Mutating a minibinder against the acyl-CoA thioester hydrolase YciA

Target, YciA: MSRHDPAFIEQKIAYSESRIAKVVFPPTINHHSTLFGGAALAWMDEVSFITATRFCRKRLVTVSTEKINFQTPIPSGSIVELVGRVSRVGNTSLTVTVTVFLESMYQDGSEAVINGQFNFVAVDDNGKSTPLFD

Starting binder: DVEEQFKQMEKQLDVFEKQVGDNSEAKKLLDKFKKKFKKAKKEFEEVYKENDDPDSEEGRKIYREFEDEFLDLIDELSEYDDFDLIFFFLR

Computed backbone of the complex, before any changes:
């Protein structure tokens, strides 16, 4: 199977999908009993990097991060699940979309409340751009 | 802030300009992107003039829409050389 074959790429996307679950506790919340945006960004950044690393096993640089829009305040005592999935594949670059799902501790069900995109470029030992796959 | 992002992109494009040198095909790709960049920068400047906010939501949308073009540029240029990236955050 060629590394540029659509089937190969889809297998890599599926393999690299990453999930992290967190409980929202103080002090990870702001003084308004909601998740502090910087903490949410840090968690999303972590999931995106794990996903990207699993996708291509290269040194990666973050080129840019889409500013994250919070659709719903995330209260203390909530569970969040962050799911990272590769959504764009270039020759040297990829995009990971991270979706954050909000879940109450006391009832079933979850709701997507945050979406962000994280752009990476693979680099060589000299910091120059390099193809994702050799 | 968005104004700073445009300044950083301008610096990145200067690095690419130096690296492409006299390669006519790479220069064509870069010039096409620079035209799009100048258009986006002009739109941002109009929005900033109206709302006096270097980090407005309208400004962010303008920058975000063009970011995908930048990723395409890097991928297309990869056919000609390995390029230095000044937005480098070691991971």
């Amino acid at each position: 199977m060629s590394r540029h074959d659509p089937a190969f790429i889809e297998q890599k996307i599926a393999y690299s999908e990453s999930r992290i679950a967190k409980v929202v506790f103080p002090p990870t919340i702001n003084h308004h009993s909601t998740l502090f945006g910087g903490a949410a960004l840090a968690w999303m950044d972590e999931v995106s990097f794990i996903t990207a690393t699993r996708f291509c096993r290269k040194r990666l640089v973050t080129v840019s991060t889409e500013k994250i829009n919070f659709q719903t305040p995330i209260p203390s005592g909530s569970i969040v699940e962050l799911v990272g999935r590769v959504s764009r594949v270039g020759n040297t670059s990829l995009t990971v979309t991270v979706t954050v799902f909000l879940e109450s501790m006391y009832q079933d069900g979850s709701e997507a409340v945050i979406n962000g995109q994280f752009n990476f470029v693979a680099v060589d030992d000299n910091g120059k751009s390099t193809p994702l796959f050799d | 802030d968005v104004e700073e992002q445009f300044k950083q992109m301008e610096k990145q494009l200067d690095v690419f300009e130096k690296q492409v040198g006299d390669n006519s095909e790479a220069k064509k790709l870069l010039d096409k992107f620079k035209k799009k960049f100048k258009k986006a920068k002009k739109e941002f400047e109009e929005v900033y003039k109206e709302n006096d906010d270097p980090d407005s939501e309208e400004g962010r949308k303008i920058y975000r829409e063009f970011e995908d073009e930048f990723l395409d540029l890097i991928d297309e240029l990869s056919e000609y050389d390995d390029f230095d990236l000044i937005f480098f955050f070691l991971r």

The site lay across YciA's strands, around V61 to T65, R88, S93, N119 and V121, and took in the loops at E66 to N69, G90 to T92 and G127 to S129. The 91-residue binder met it mainly with its third helix and C-terminal tail. Every structure and effect reported here came from a prediction model, with nothing measured. Each candidate was compared with the baseline, the best design up to that point.

When D84W+R91M was put into the binder, predicted affinity fell. In the tail, D84 had formed a salt bridge with target K128, and R91 another with target D45. Both charge pairs were removed and no reliable binding pose emerged, so neither mutation could be singled out.

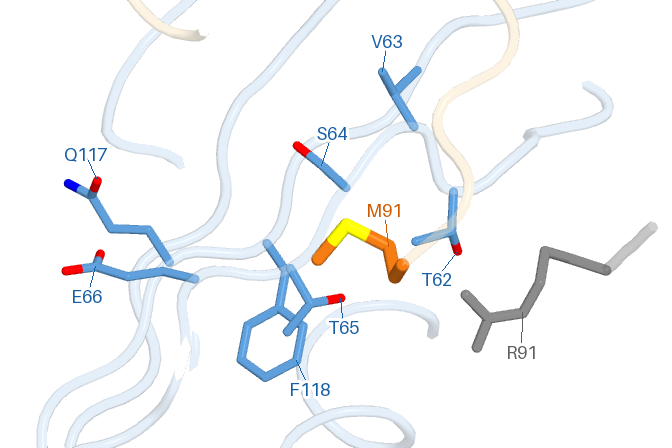
R91M overlaid on the earlier pose near target T62 to E66, Q117 and F118, with the old side chain gray, the new one orange and target residues blue. Only one of the repeated predictions is pictured each time, with dashes for its possible hydrogen bonds; a bond that most other predictions lack is treated as absent in the text.

The mutant D75Q+F89V+R91L showed diminished predicted binding and could not be placed confidently. D75, on helix 3, had hydrogen-bonded to the target's N91 to S93 turn, which a longer, neutral glutamine might fit poorly. However, the tail also lost R91's charge and the ring of F89, which had only grazed the target.

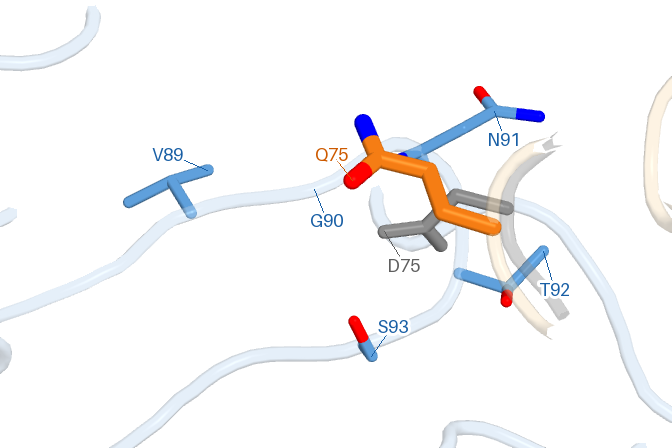
D75Q overlaid on the earlier pose beside target V89 to S93.

Against the target, the Q5E+Q8R variant was predicted to outperform the baseline, and replaced it. Neither helix 1 glutamine had made steady contact. E5 now brushed target V63 and T65, while R8 stayed clear. Elsewhere, binder L85 gained packing on target V61, and binder R60 no longer held its positive charge near target K67, so the benefit may have been indirect.

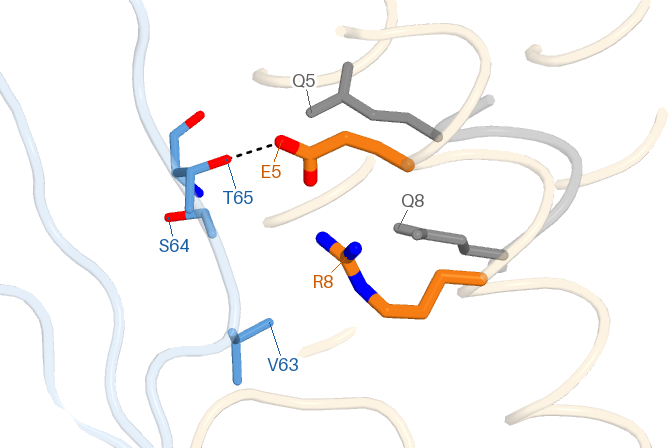
Q5E+Q8R with target V63, S64 and T65.

With F83D+R91V, predicted affinity dropped sharply and the pose became uncertain. F83 had bonded to target S129 through its backbone, and R91 had reached target D45, F49, L60 and T62. A short valine probably could not span that patch, though the added charge at 83 may also have mattered.

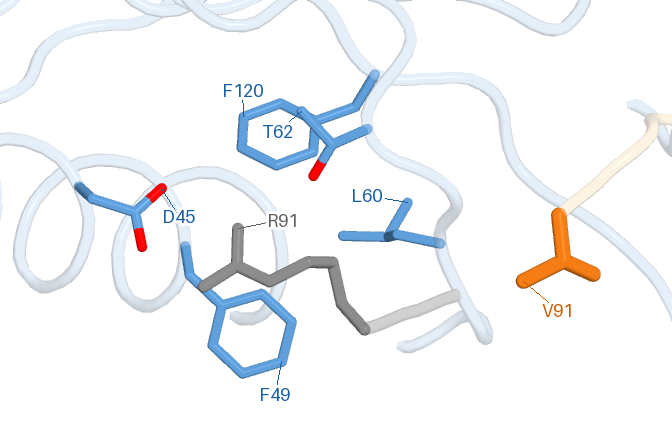
R91V overlaid on the earlier pose with target D45, F49, L60, T62 and F120.

The mutant L85M+R91M preserved predicted binding, leaving the baseline unchanged. M85 kept the leucine's contacts and added target V123. M91 gave up the salt bridge but lay against target F49, T62 and F120 and retained the backbone hydrogen bond to target L60. Extra nonpolar packing may have offset the lost charge.

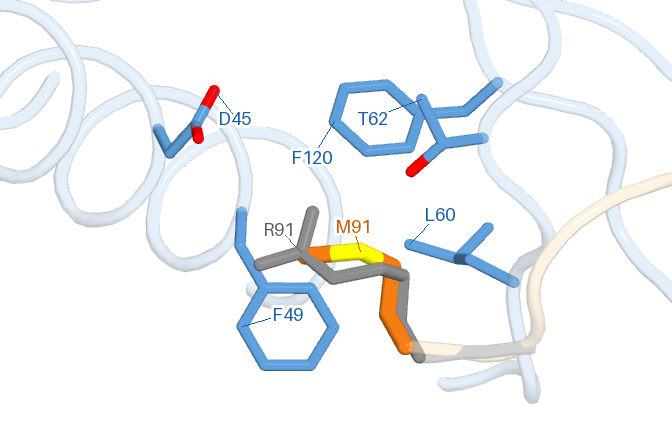
R91M among target D45, F49, L60, T62 and F120.

The D55W+D75N+D82L variant was predicted to perform far worse than the baseline, with no dependable pose. Loop residue D55 had paired with target K67, D75 with target R88, and D82 had rested on target K128. Removing acids beside these basic residues plausibly contributed.

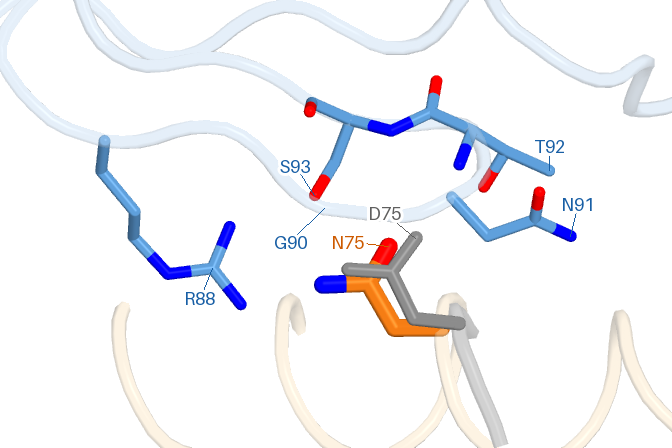
D75N overlaid on the earlier pose with target R88 and G90 to S93.

When D1N+R60F+D75P was introduced, predicted affinity fell steeply and the model found no convincing pose. D1 had skimmed target K67, and R60 had leaned on it. Proline could not reproduce D75's side-chain hydrogen bonds and tends to kink helices, making it a likely but unisolated cause.

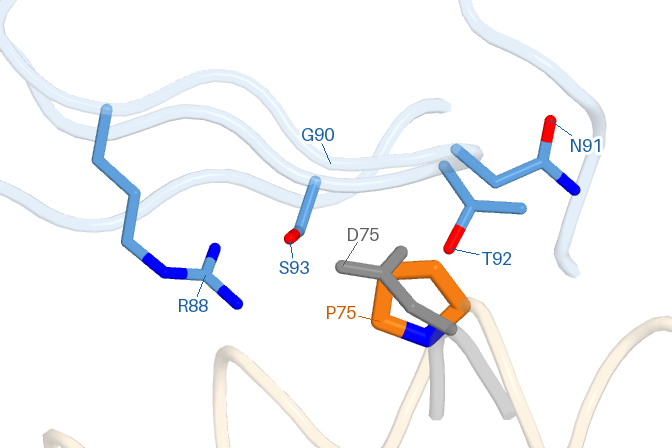
D75P overlaid on the earlier pose with target R88 and G90 to S93.

The single mutant R91H had diminished predicted binding. Histidine hydrogen-bonded to target D45 in place of the salt bridge and touched target F49 and F120. It lost the contacts with target L60 and T62, which methionine had partly kept, and binder L85 left target V61. The tail seemed less well seated.

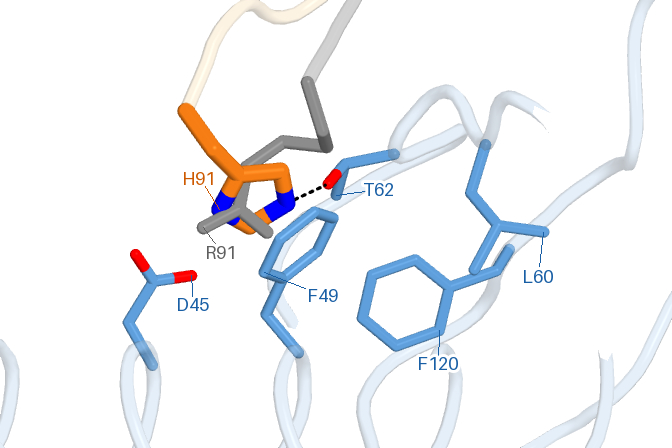
R91H with target D45, F49, L60, T62 and F120.

The L71Q+F88M variant fared far worse than the baseline in prediction, and its placement was unreliable. L71, on helix 3, had covered target V63, R88, S93 and N119, while F88 lay along target V61 to V63. A polar amide and a flexible methionine probably covered this strand surface less well.

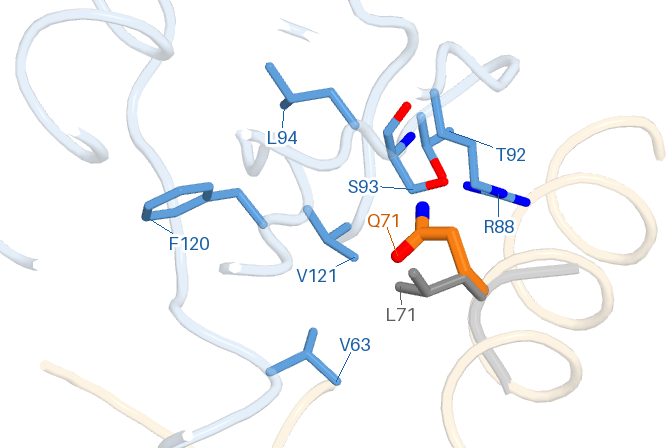
L71Q overlaid on the earlier pose with target V63, R88, T92 to L94, F120 and V121.

With E50K in the binder, predicted affinity held, and the baseline stayed. Neither residue at this helix 2 position made steady target contact, which probably explained why reversing the charge mattered little.

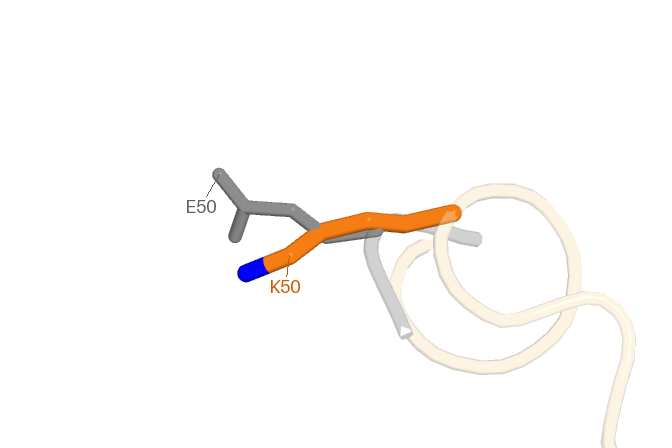
E50K, with no target residue close enough to draw.

The mutant Q12M showed greatly diminished predicted binding and no trustworthy pose. Q12, on helix 1, had had no lasting contact with the target, so the contacts did not explain the drop.

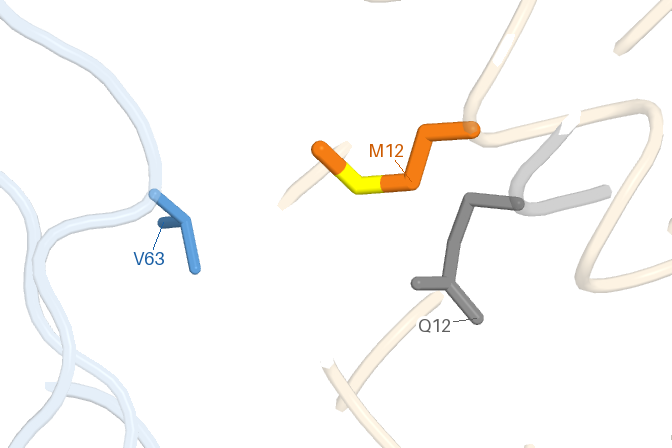
Q12M near target V63.

The F89V variant was predicted to perform far worse than the baseline and could not be docked with confidence. F89 had made a backbone hydrogen bond to target T62. Valine can make the same bond, so the contacts left the cause unclear, though the tail's conformation may have changed.

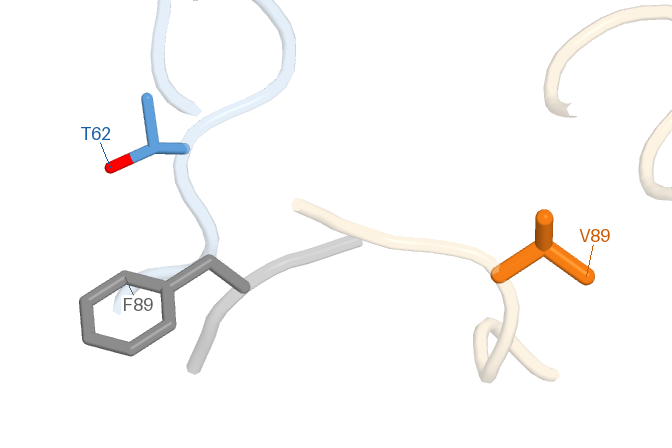
F89V overlaid on the earlier pose beside target T62.

When E57V+D75N was put in, predicted affinity plunged and the pose was again uncertain. E57, on helix 3, had only grazed target N69, whereas D75 had gripped target R88 and the N91 to S93 turn. Asparagine has a similar size but no charge, and suits backbone NH groups less well. Suspicion fell on position 75, although it was never mutated alone.

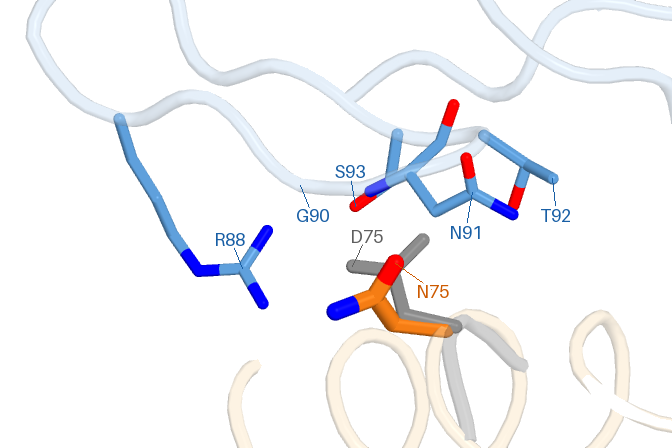
D75N overlaid on the earlier pose with target R88 and G90 to S93.

The mutant E67M+F89E+R91H showed enhanced predicted binding and became the baseline. On helix 3, M67 stayed against target S64 but lost the glutamate's hydrogen bond to target N119. E89 lost the backbone bond to target T62 and just brushed target R59 and V61, while H91 hydrogen-bonded to target D45 and rested on T62.

The pose shifted. Binder R60 gained a salt bridge with target E66, and both it and binder R64 hydrogen-bonded to target N115, while binder D75 lost its pairing with target R88. R91H alone had been unfavorable, so the gain seemed to depend on its companions or on the new seating.

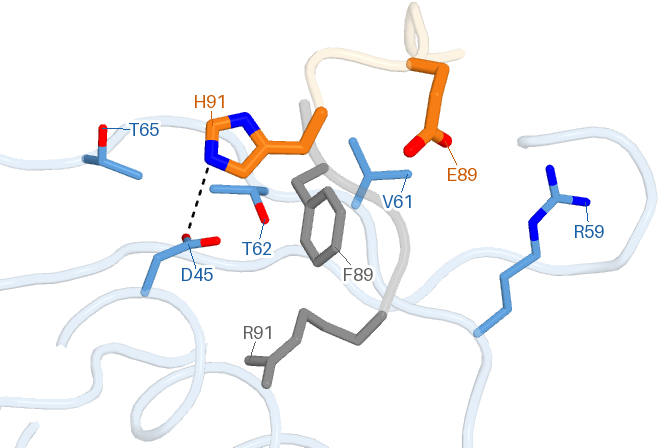
R91H and F89E, with the old binder overlaid on the new pose, near target D45, R59, V61, T62 and T65.

The E79D+D81P variant was predicted to fall far below the baseline. These positions, at the end of helix 3 and just beyond, made no steady contact before or after. Yet the pose moved, and despite some new packing, binder R60 and R64 lost their recently gained bonds to target E66 and N115. A stiffer junction with the tail may have been responsible.

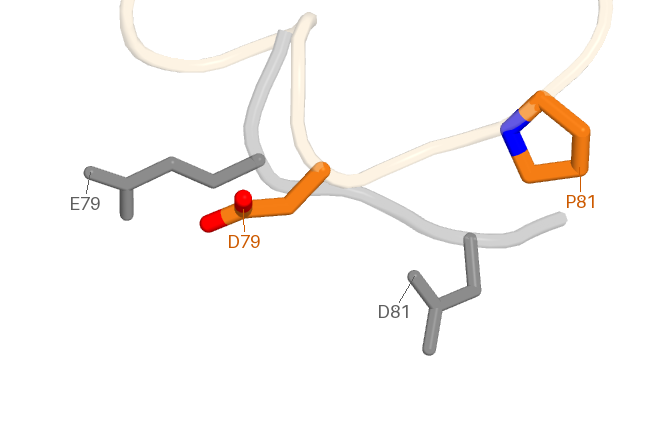
E79D+D81P, with no target residue close enough to draw.

With F66V, predicted affinity fell. Neither side chain at this helix 3 position steadily touched the target. A few contacts formed elsewhere, but binder R64 lost its hydrogen bond to target N115. The large ring may have supported the helix from within the binder.

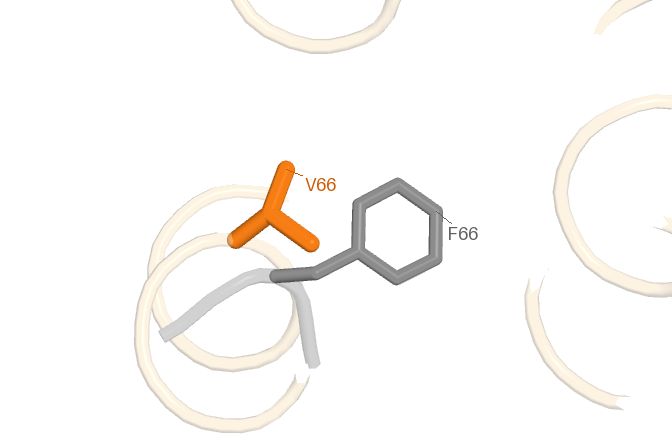
F66V, with no target residue close enough to draw.

The mutant A26M preserved predicted binding and was not carried forward. This helix 2 position stayed off the interface, and contacts gained and lost elsewhere, mostly around target K128 and S129, apparently balanced.

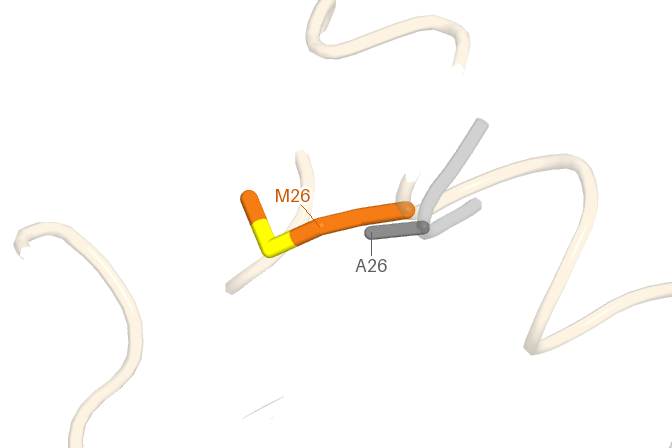
A26M, with no target residue close enough to draw.

The Q12M+L29K+L90P variant performed worse than the baseline in prediction. M12 grazed target V63, K29 on helix 2 made no steady contact, and P90, like the leucine, only skimmed the strand around target V61. Binder R60 and R64 lost hydrogen bonds to target N115. Lysine might have disturbed the binder's packing, or proline its tail.

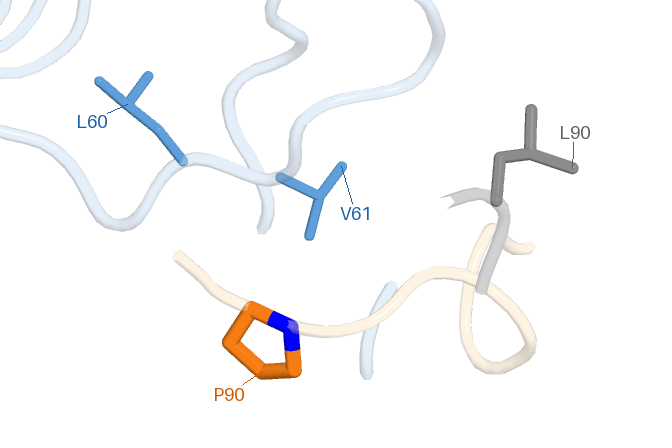
L90P, with the old binder overlaid on the new pose, beside target L60 and V61.

When Q12M alone was put into this baseline, predicted affinity rose, and the mutation was kept. Where glutamine had made no steady contact, methionine packed against target V63, a suitable nonpolar partner. Binder D75 also regained its hydrogen bond to the backbone of target S93. The same mutation had been very unfavorable before E67M+F89E+R91H, so its value apparently depended on that background and its shifted pose.

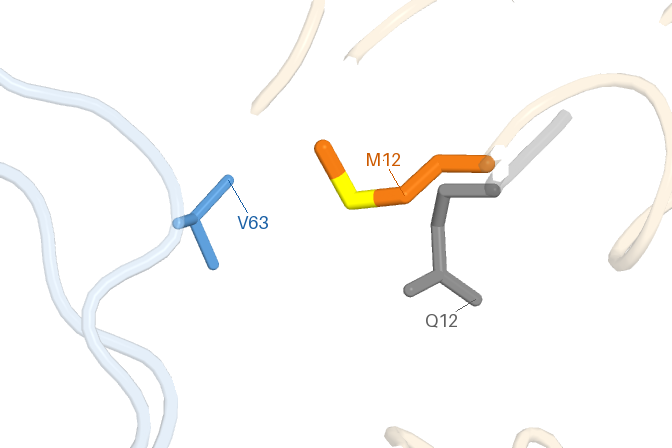
Q12M beside target V63.

That candidate was the best overall. It carried Q5E+Q8R+Q12M+E67M+F89E+R91H, had a confidently modelled interface and was predicted to bind far better than the start.

Final binder: DVEEEFKRMEKMLDVFEKQVGDNSEAKKLLDKFKKKFKKAKKEFEEVYKENDDPDSEEGRKIYREFMDEFLDLIDELSEYDDFDLIFFELH

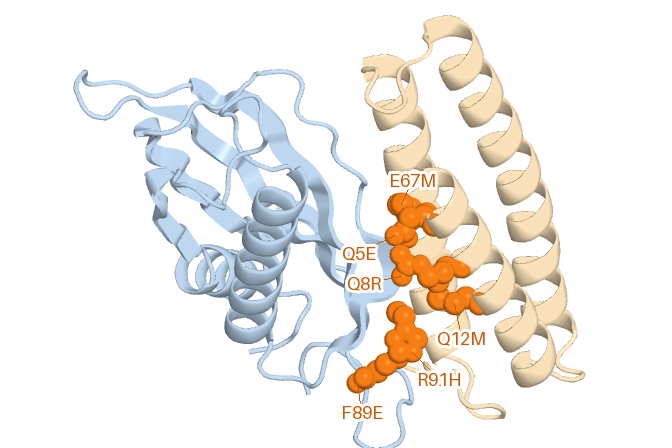
The final complex, with the target pale blue, the binder pale orange and side chains that differ from the start as orange spheres.

The predictions favored nonpolar cover for the target's strands. Binder M12, F70 and I74 met target V63, L71 lay on target R88, S93 and N119, and F87 covered target V61, V121 and V123. Polar partners surrounded this core: aspartate at binder 75 for the target's N91 to S93 turn, acids at 68 and 72 for target R88 and at 84 for target K128, and arginines at 60 and 64 for target E66 and N115. The tail's backbone paired with target G127 and S129. Many of these roles were read from the model rather than tested singly.

The predictions disfavored every candidate that replaced D75, made L71 polar or introduced proline, though all of those carried other mutations. Valine at binder 66 or 89 was also unfavorable. Substitutions at 26 and 50 made little difference, while methionine at 12 and histidine at 91 were favored only in the right company.